# Fitting a nanobody to NrdI, side chain by side chain

A phenylalanine stands out on one helical stretch of NrdI, its greasy ring just two places along the chain from a charged arginine. Our target is the Bacteroidota version of this flavoprotein, an assembly factor for class Ib ribonucleoside-diphosphate reductase, and the binder is a 116-residue nanobody.

Target sequence: MQNWIYYDSKTGNVDRFVHKLEAKTGWTIRRINEDLAISEPGHLITFTTGKGEVPIVTDRFMQQNHAFIRTVSASGNKNWGQNYGRAADRVAALYKLPLLFKFELSGSMLDVQQYIDKIIEYHEYYEHQESNDYQKMDIA

Starting nanobody: QVQLQESGGGLVQAGGSLRLSCVASGRTSGIYPMVWFRQAPGKERKFVAAIKDDLTSYAESVKGRFTISRDNAKNTVHLQMNSLKPEDTAVYYCHSTLRYTFRQYWGKGTQVTVSS

Backbone model:
Amino acid sequence: MQNWIYYDSKTGNVDRFVHKLEAKTGWTIRRINEDLAISEPGHLITFTTGKGEVPIVTDRFMQQNHAFIRTVSASGNKNWGQNYGRAADRVAALYKLPLLFKFELSGSMLDVQQYIDKIIEYHEYYEHQESNDYQKMDIA
Amino acid sequence: QVQLQESGGGLVQAGGSLRLSCVASGRTSGIYPMVWFRQAPGKERKFVAAIKDDLTSYAESVKGRFTISRDNAKNTVHLQMNSLKPEDTAVYYCHSTLRYTFRQYWGKGTQVTVSS
């Protein structure tokens, strides 16, 4: 399955994570900016500031594009305690989206594989549910 | 299958108003969100407005002039277009995807022409 991965990165952590992800999957990665308007549905990976805030570029991007985003994930630093990956929690709550995954810094290859597995599970589980709903409507 | 059908286009003078409608039919339980795009002659399709549940978003060029709304009882989305400008002239398309599989559906479009 082809996936669009939209991402924000400040210090290169998320950038390194998504390039490992791209190498392993061939999925399309797209670094966001404040003016980017998208039309392809996809998934967001962002980062969290030490204060648990949503990055400004992510915030602007989501205000315009939230209708196309299906899941939210974030990089963080566990030294920040309650603020670890909190940007993903805030975005997910604001736009009523599933929080999918949190990882430290640029992520290990295990983190990359776990993210891949969660994306595949998201699509396969819900693809089954949508087919069942479609099939039931046709029969009735 | 989901089918999307737009209506409400036409010719209007600058400063005027139009109300577009998009009716969704077929298996609509999984569609999410509902989006308006527009395409001017010789240009790429551009985002206009979207509604997802009670959340809305707008392209900067239409904020304050266009309002998107949904009537879930009729599976219909509306685009109220006020203070129309010649630059708003385009074919307006209704678009949606299935919530989880990202399968996309497009309407056939409705022409809006704004004369000066």

Every structure and effect here comes from a computer model, with nothing measured at the bench. Each trial modifies the best design so far, the incumbent, and is compared with it. Substitutions are always in the nanobody, whose residues are numbered sequentially rather than by an antibody scheme.

## Trial 1: What does p.Leu55Tyr do in CDR2?

Prediction: The substitution is expected to reduce affinity. Tyrosine offers a ring and a hydroxyl in place of a branched hydrocarbon, but neither this variant nor the starting nanobody docks reliably, so there are no trustworthy contacts to explain the drop. Leu55 stays.

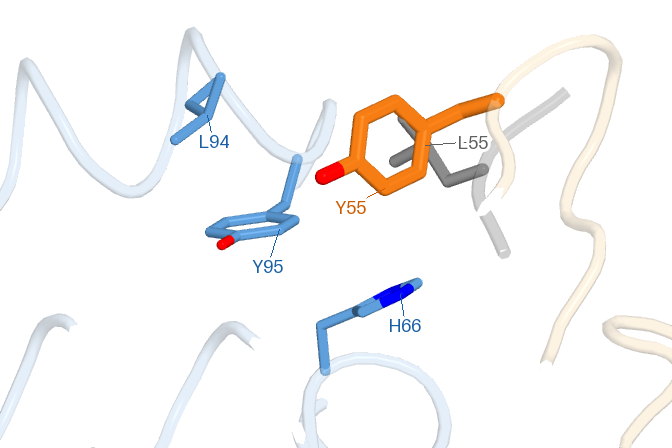
The p.Leu55Tyr substitution with target His66, Leu94 and Tyr95, showing the old side chain in gray, the new in orange and target residues in blue. These views use one predicted model apiece and draw its polar contacts as dashes; some don't hold up in repeat predictions, and the text doesn't count them.

## Trial 2: How does p.Tyr100Met fare in CDR3?

Prediction: This variant is less likely to bind, by the model. A flexible, sulfur-containing chain replaces the aromatic ring, and the nanobody's placement remains uncertain. The incumbent keeps Tyr100.

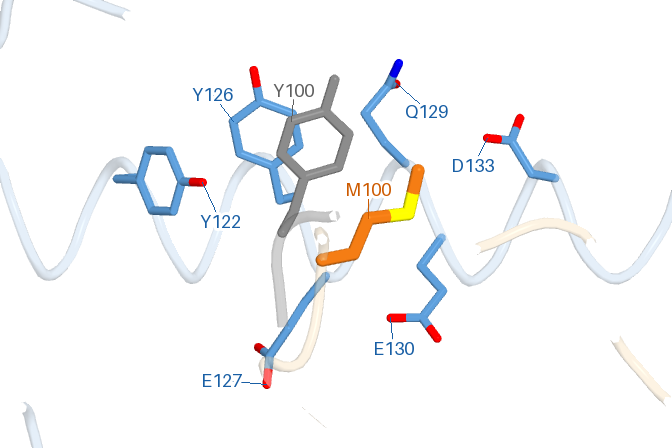
The p.Tyr100Met substitution with target Tyr126, Gln129, Glu130 and Asp133.

## Trial 3: What about p.Tyr100Val at the same position?

Prediction: Valine is predicted to diminish binding and is dropped. Like methionine, it lacks tyrosine's flat face and hydroxyl. Either feature could matter, but without dependable docking that is a guess.

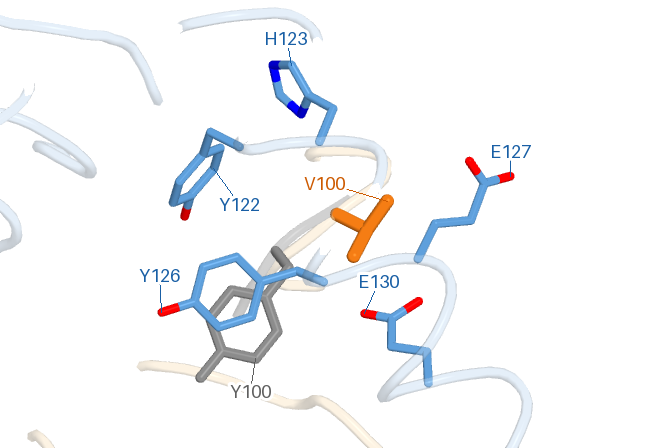
The p.Tyr100Val substitution with target Tyr122, His123, Tyr126 and Glu130.

## Trial 4: How does CDR1 respond to p.Gly26Gln?

Prediction: Affinity is expected to fall, so Gly26 remains. Glycine permits backbone angles that glutamine finds costly, although no settled complex emerges to show whether this is the cause.

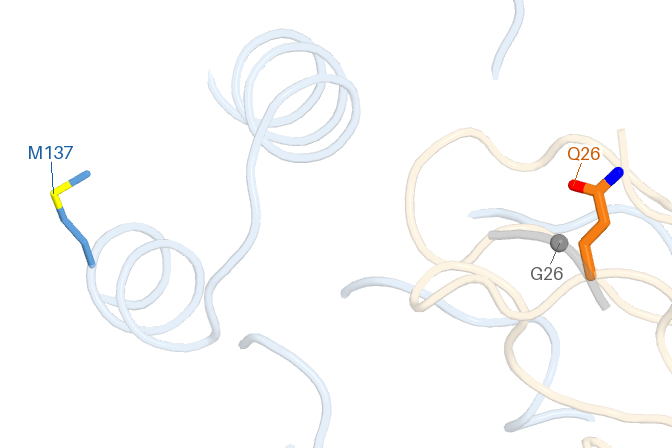
The p.Gly26Gln substitution with target Met137.

## Trial 5: What comes of combining p.Tyr32Lys, p.Val35Ile and p.Tyr100Thr?

Prediction: The trio is predicted to diminish binding and is discarded. CDR1 gains a positive charge and a slightly longer hydrophobic side chain, while both CDR1 and CDR3 lose a ring. Docking is still unresolved, and no single substitution can be blamed.

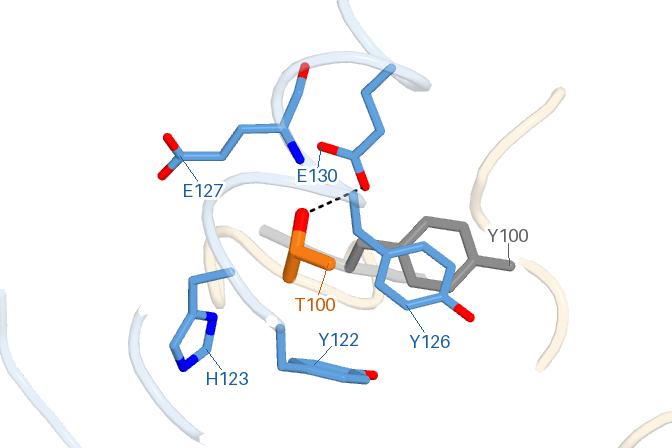
The p.Tyr100Thr substitution with target His123, Tyr126 and Glu130.

## Trial 6: What happens with p.Pro33Arg, p.Thr56Asn and p.Leu98Val?

Prediction: By the model, this nanobody is less likely to bind. It exchanges a rigid proline for a long cation in CDR1, swaps polar groups in CDR2 and shortens a hydrophobic side chain in CDR3. No credible interface appears to explain the result, and the starting design stands.

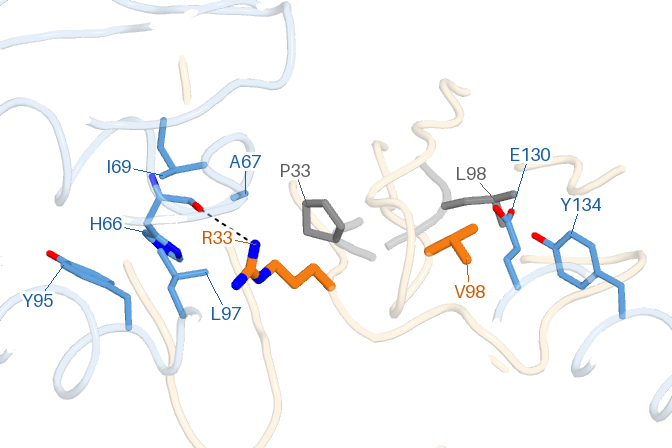
The p.Pro33Arg and p.Leu98Val substitutions with target His66, Ala67, Tyr95, Glu130 and Tyr134.

## Trial 7: What is the effect of p.Ser57Trp in CDR2?

Prediction: Tryptophan is predicted to boost binding, and this design becomes the incumbent.

For the first time, the model places the nanobody with confidence. Trp57 rests against the target's His66 and Tyr95 and hydrogen-bonds to the backbone of its Leu94. An indole plausibly suits this spot because it combines a broad face for neighboring rings with an NH that can donate a hydrogen bond. Serine has neither the surface nor the reach.

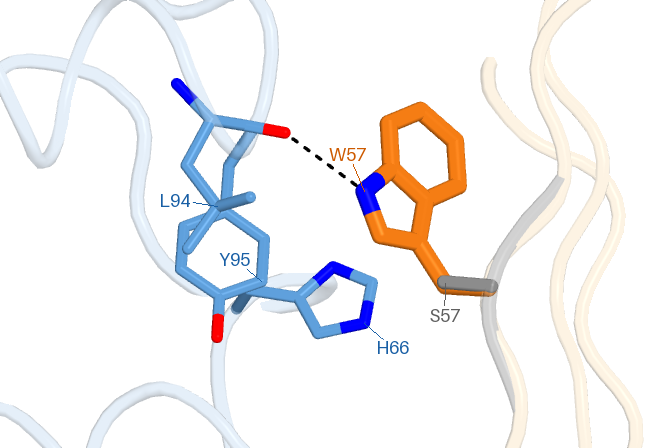
The p.Ser57Trp substitution with target His66, Leu94 and Tyr95, the earlier binder superimposed on the new complex.

## Trial 8: What does p.Lys52Arg change in CDR2?

Prediction: Expected affinity is essentially unchanged, so Lys52 stays.

Lysine lies against the target's Lys96 and hydrogen-bonds to its backbone. Arginine's forked tip bonds to the backbones of both Tyr95 and Lys96, but the packing disappears, as does the contact between the nanobody's Thr97 and target Arg70. Gains and losses may simply cancel.

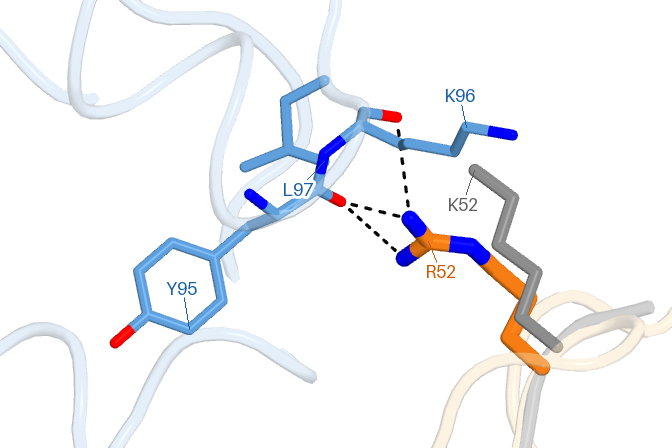
The p.Lys52Arg substitution with target Tyr95, Lys96 and Leu97.

## Trial 9: How does p.Val35Asp play out in CDR1?

Prediction: Aspartate is expected to reduce affinity and is not kept.

Val35 sits snugly on the target's Ala67, whereas Asp35 only grazes it. A methyl group offers a carboxylate nothing in return for shedding water, which probably outweighs a new contact between the nanobody's Phe102 and target Tyr122.

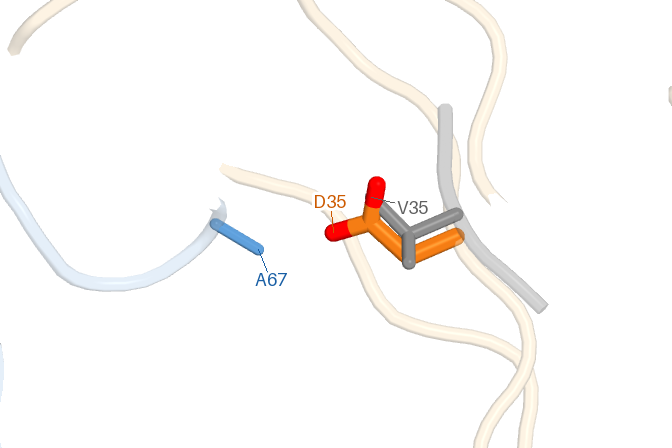
The p.Val35Asp substitution with target Ala67.

## Trial 10: What does p.Ser29Tyr bring to CDR1?

Prediction: The variant is about as likely to bind as the incumbent, by the model, and Ser29 stays.

Serine has no stable partner, while tyrosine reaches the target's Asp133, Lys136 and Met137. Meanwhile, the nanobody's Thr97 leaves target Arg70, and its Phe102 leaves Gly42. The added surface in CDR1 may be offset by a looser CDR3.

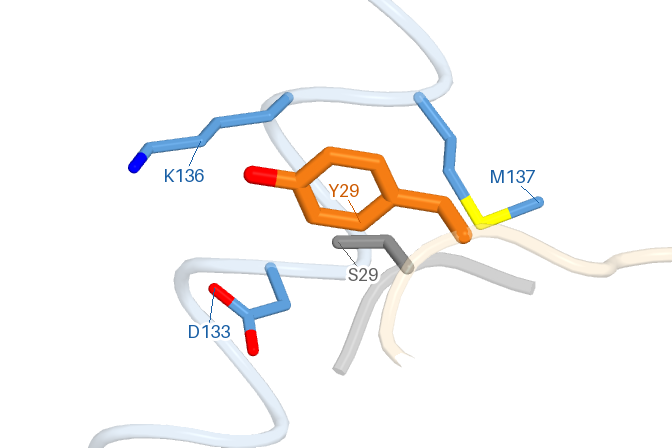
The p.Ser29Tyr substitution with target Asp133, Lys136 and Met137.

## Trial 11: How do p.Ser29Tyr, p.Leu55Tyr and p.Phe102Met behave together?

Prediction: The combination is predicted to boost binding greatly, and all three substitutions enter the incumbent.

Tyr29 meets the target's Asp133 and Met137, and Tyr55 lies against its Lys96, as leucine did. In CDR3, Met102 retains phenylalanine's contacts with target Pro41, His43, Arg70 and His123, giving up Gly42. The nanobody's Trp57 now also reaches Lys96, and its Phe47 backbone hydrogen-bonds to target Gln64.

Flexible methionine may let the whole nanobody seat better, but it is never tested alone. Tyr29 by itself is neutral, and Tyr55 is unfavorable in the starting design, so the credit belongs to the set.

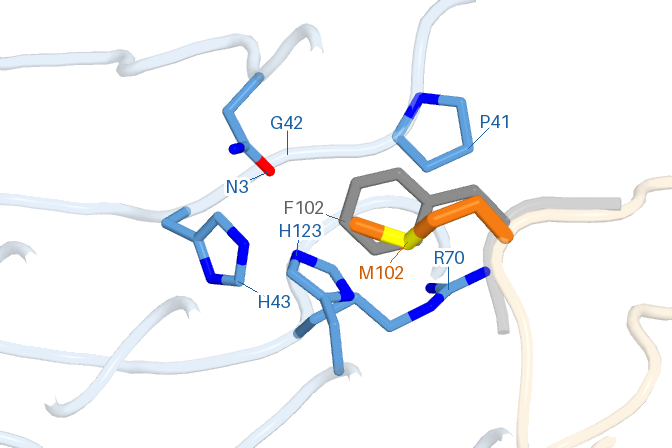
The p.Phe102Met substitution with target Pro41, Gly42, His43, Arg70 and His123.

## Trial 12: What follows from p.Tyr29Val, p.Tyr100Lys and p.Met102Leu?

Prediction: Together they are expected to reduce affinity, and the incumbent holds.

Val29 loses hold of target Asp133 and Met137. Tyr100 spans the target's Tyr126, Gln129, Glu130 and Asp133, but lysine keeps only Gln129, despite the nearby acids. Leu102 abandons methionine's partners for Tyr126, and the salt bridge from the nanobody's Arg27 to target Asp138 breaks. Any of these losses could contribute.

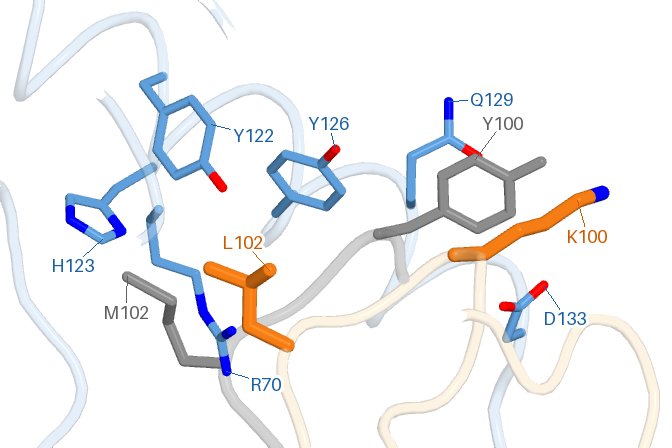
The p.Met102Leu and p.Tyr100Lys substitutions with target Arg70, His123, Tyr126 and Gln129, the earlier binder superimposed on the new complex.

## Trial 13: Where do p.Arg27Gly, p.Thr101Val and p.Arg103Glu lead?

Prediction: This design is less likely to bind, by the model, and is set aside.

In CDR1, glycine forfeits Arg27's salt bridge to target Asp138 and scarcely brushes Met137. In CDR3, Glu103 loses arginine's bridge to target Glu130, and position 101 shifts from Glu130 to Arg70. The nanobody's Tyr29 and Lys52 also lose packing. Removing positive charge opposite an acidic helix is a likely cause, though it is not isolated here.

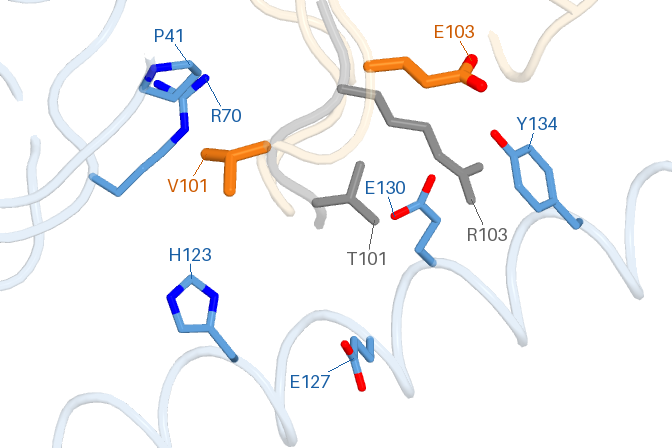
The p.Thr101Val and p.Arg103Glu substitutions with target Arg70, Glu127, Glu130 and Tyr134.

## Trial 14: How does CDR3 take p.Tyr100Asp, p.Thr101Asp and p.Gln104Leu?

Prediction: Binding is predicted to diminish sharply, so none is adopted.

Of tyrosine's partners on the target, Asp100 retains only Glu130, and Asp101 loses threonine's contact with that residue. Leu104 still touches target Pro41, but it leaves Phe68 and cannot make glutamine's hydrogen bond to the Ser39 backbone. A new salt bridge from the nanobody's Arg99 to Glu130 does not compensate. Repulsion from the acidic helix and lost contacts may both be at work.

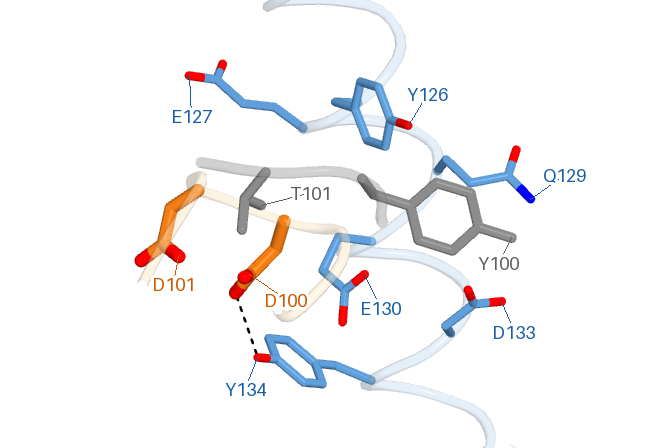
The p.Tyr100Asp and p.Thr101Asp substitutions with target Tyr126, Glu127, Glu130 and Asp133.

## Trial 15: What results from p.Arg27Asp, p.Tyr29Ile and p.Trp57Leu?

Prediction: A large reduction in affinity is expected, and the incumbent remains.

The model can no longer place the nanobody reliably. Asp27 reverses the charge that paired with target Asp138, Ile29 removes the ring on Asp133 and Met137, and Leu57 lacks the indole that engaged His66, Leu94, Tyr95 and Lys96. Trial 7 makes the lost tryptophan a strong suspect, but the other two may share the blame.

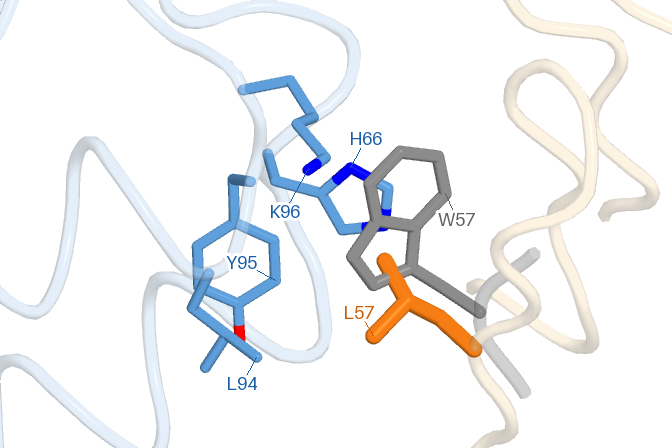
The p.Trp57Leu substitution with target His66, Leu94, Tyr95 and Lys96.

## Trial 16: What difference does p.Thr28Val make in CDR1?

Prediction: Valine is expected to enhance affinity and joins the incumbent.

The swap replaces a hydroxyl with a methyl, and both side chains merely skim target Met137. Elsewhere, the nanobody's Arg27 slips off Met137, and its Phe47 backbone loses the hydrogen bond to target Gln64. The contacts do not account for this gain.

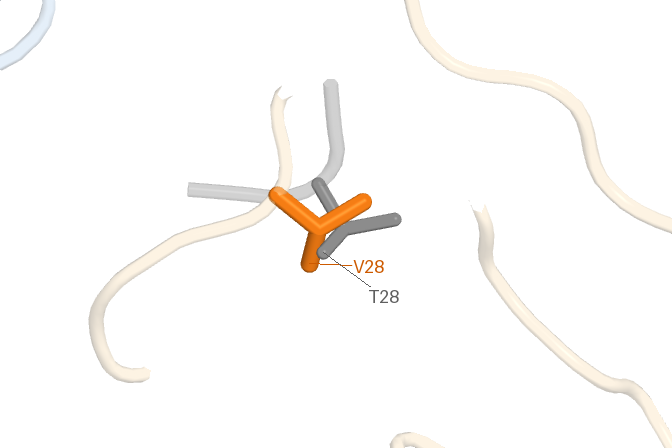
The p.Thr28Val substitution, with no target residue near enough to draw.

## Trial 17: How does p.Lys52Arg fare in the present incumbent?

Prediction: This time arginine is predicted to diminish binding, so Lys52 is retained.

Lysine hydrogen-bonds to the backbone of target Lys96. Arginine does too, while also packing against that residue and bonding to the Tyr95 backbone, and the nanobody's Thr101 gains a hydrogen bond to target Glu130. These additions leave the decline unexplained. As in trial 8, extra hydrogen bonds do not guarantee a better prediction.

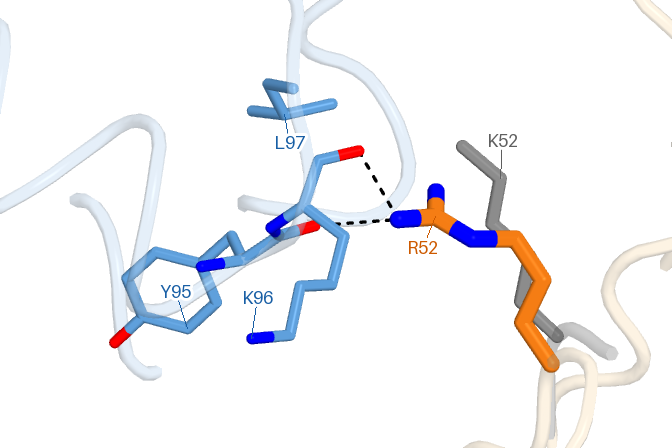
The p.Lys52Arg substitution with target Tyr95, Lys96 and Leu97.

## Trial 18: What does p.Leu98Gln do in CDR3?

Prediction: The glutamine variant is less likely to bind, by the model, and Leu98 stays.

Leucine leans on the target's Tyr134. Glutamine instead touches and hydrogen-bonds to target Glu130, while the nanobody's Arg103 loses its salt bridge to that same acid. Trading a hydrophobic contact and a charge pair for a neutral hydrogen bond seems a poor exchange.

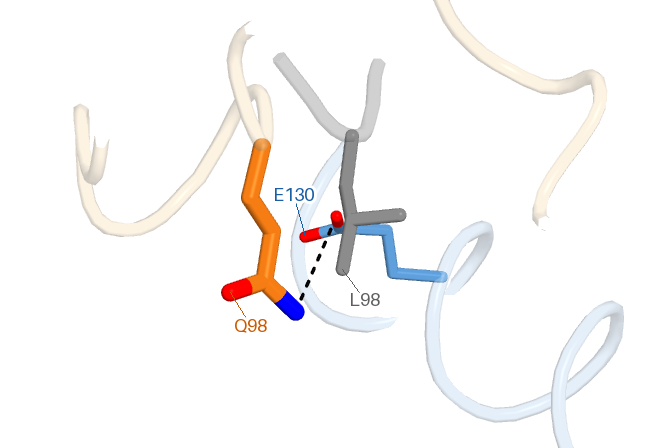
The p.Leu98Gln substitution with target Glu130, the earlier binder superimposed on the new complex.

## The final design

The best design is the one from trial 16, carrying p.Thr28Val, p.Ser29Tyr, p.Leu55Tyr, p.Ser57Trp and p.Phe102Met. By the model, it is far more likely to bind than the starting nanobody, and its interface is confidently placed.

Final nanobody: QVQLQESGGGLVQAGGSLRLSCVASGRVYGIYPMVWFRQAPGKERKFVAAIKDDYTWYAESVKGRFTISRDNAKNTVHLQMNSLKPEDTAVYYCHSTLRYTMRQYWGKGTQVTVSS

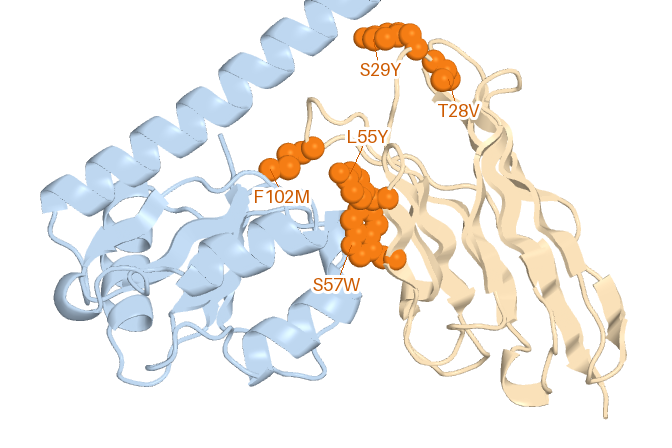
The whole final complex, with the target in pale blue, the binder in pale orange and side chains that differ from the start as orange spheres.

## What NrdI wants from a binder

The predictions favor a large aromatic anchor against the target's His66 and Tyr95, ideally one that also hydrogen-bonds to the Leu94 backbone. Trp57 fills that role and has the clearest support from a single substitution. Beside it, the nanobody's Tyr55 and Lys52 engage target Lys96.

Along the acidic helix, they favor positive charges mixed with rings and hydrophobic groups. The nanobody's Arg27 and Arg103 pair with target Asp138 and Glu130, while Tyr29 covers Asp133 and Met137, Tyr100 meets Tyr126, and Leu98 meets Tyr134. Val28 is also preferred, for no visible reason.

Elsewhere, the favored design sets Met102 among the target's Pro41, His43, Arg70 and His123, with Gln104 bonding to the Ser39 backbone. Its nonpolar Val35 faces target Ala67, and framework Phe37 and Trp106 lie against target Phe68.

The predictions argue against aspartate at nanobody position 35, glutamine at 98 and arginine at 52. They also disfavor designs that put acids at 27, 100, 101 or 103 or remove the rings at 29, 57 or 100, although that evidence comes largely from combined substitutions.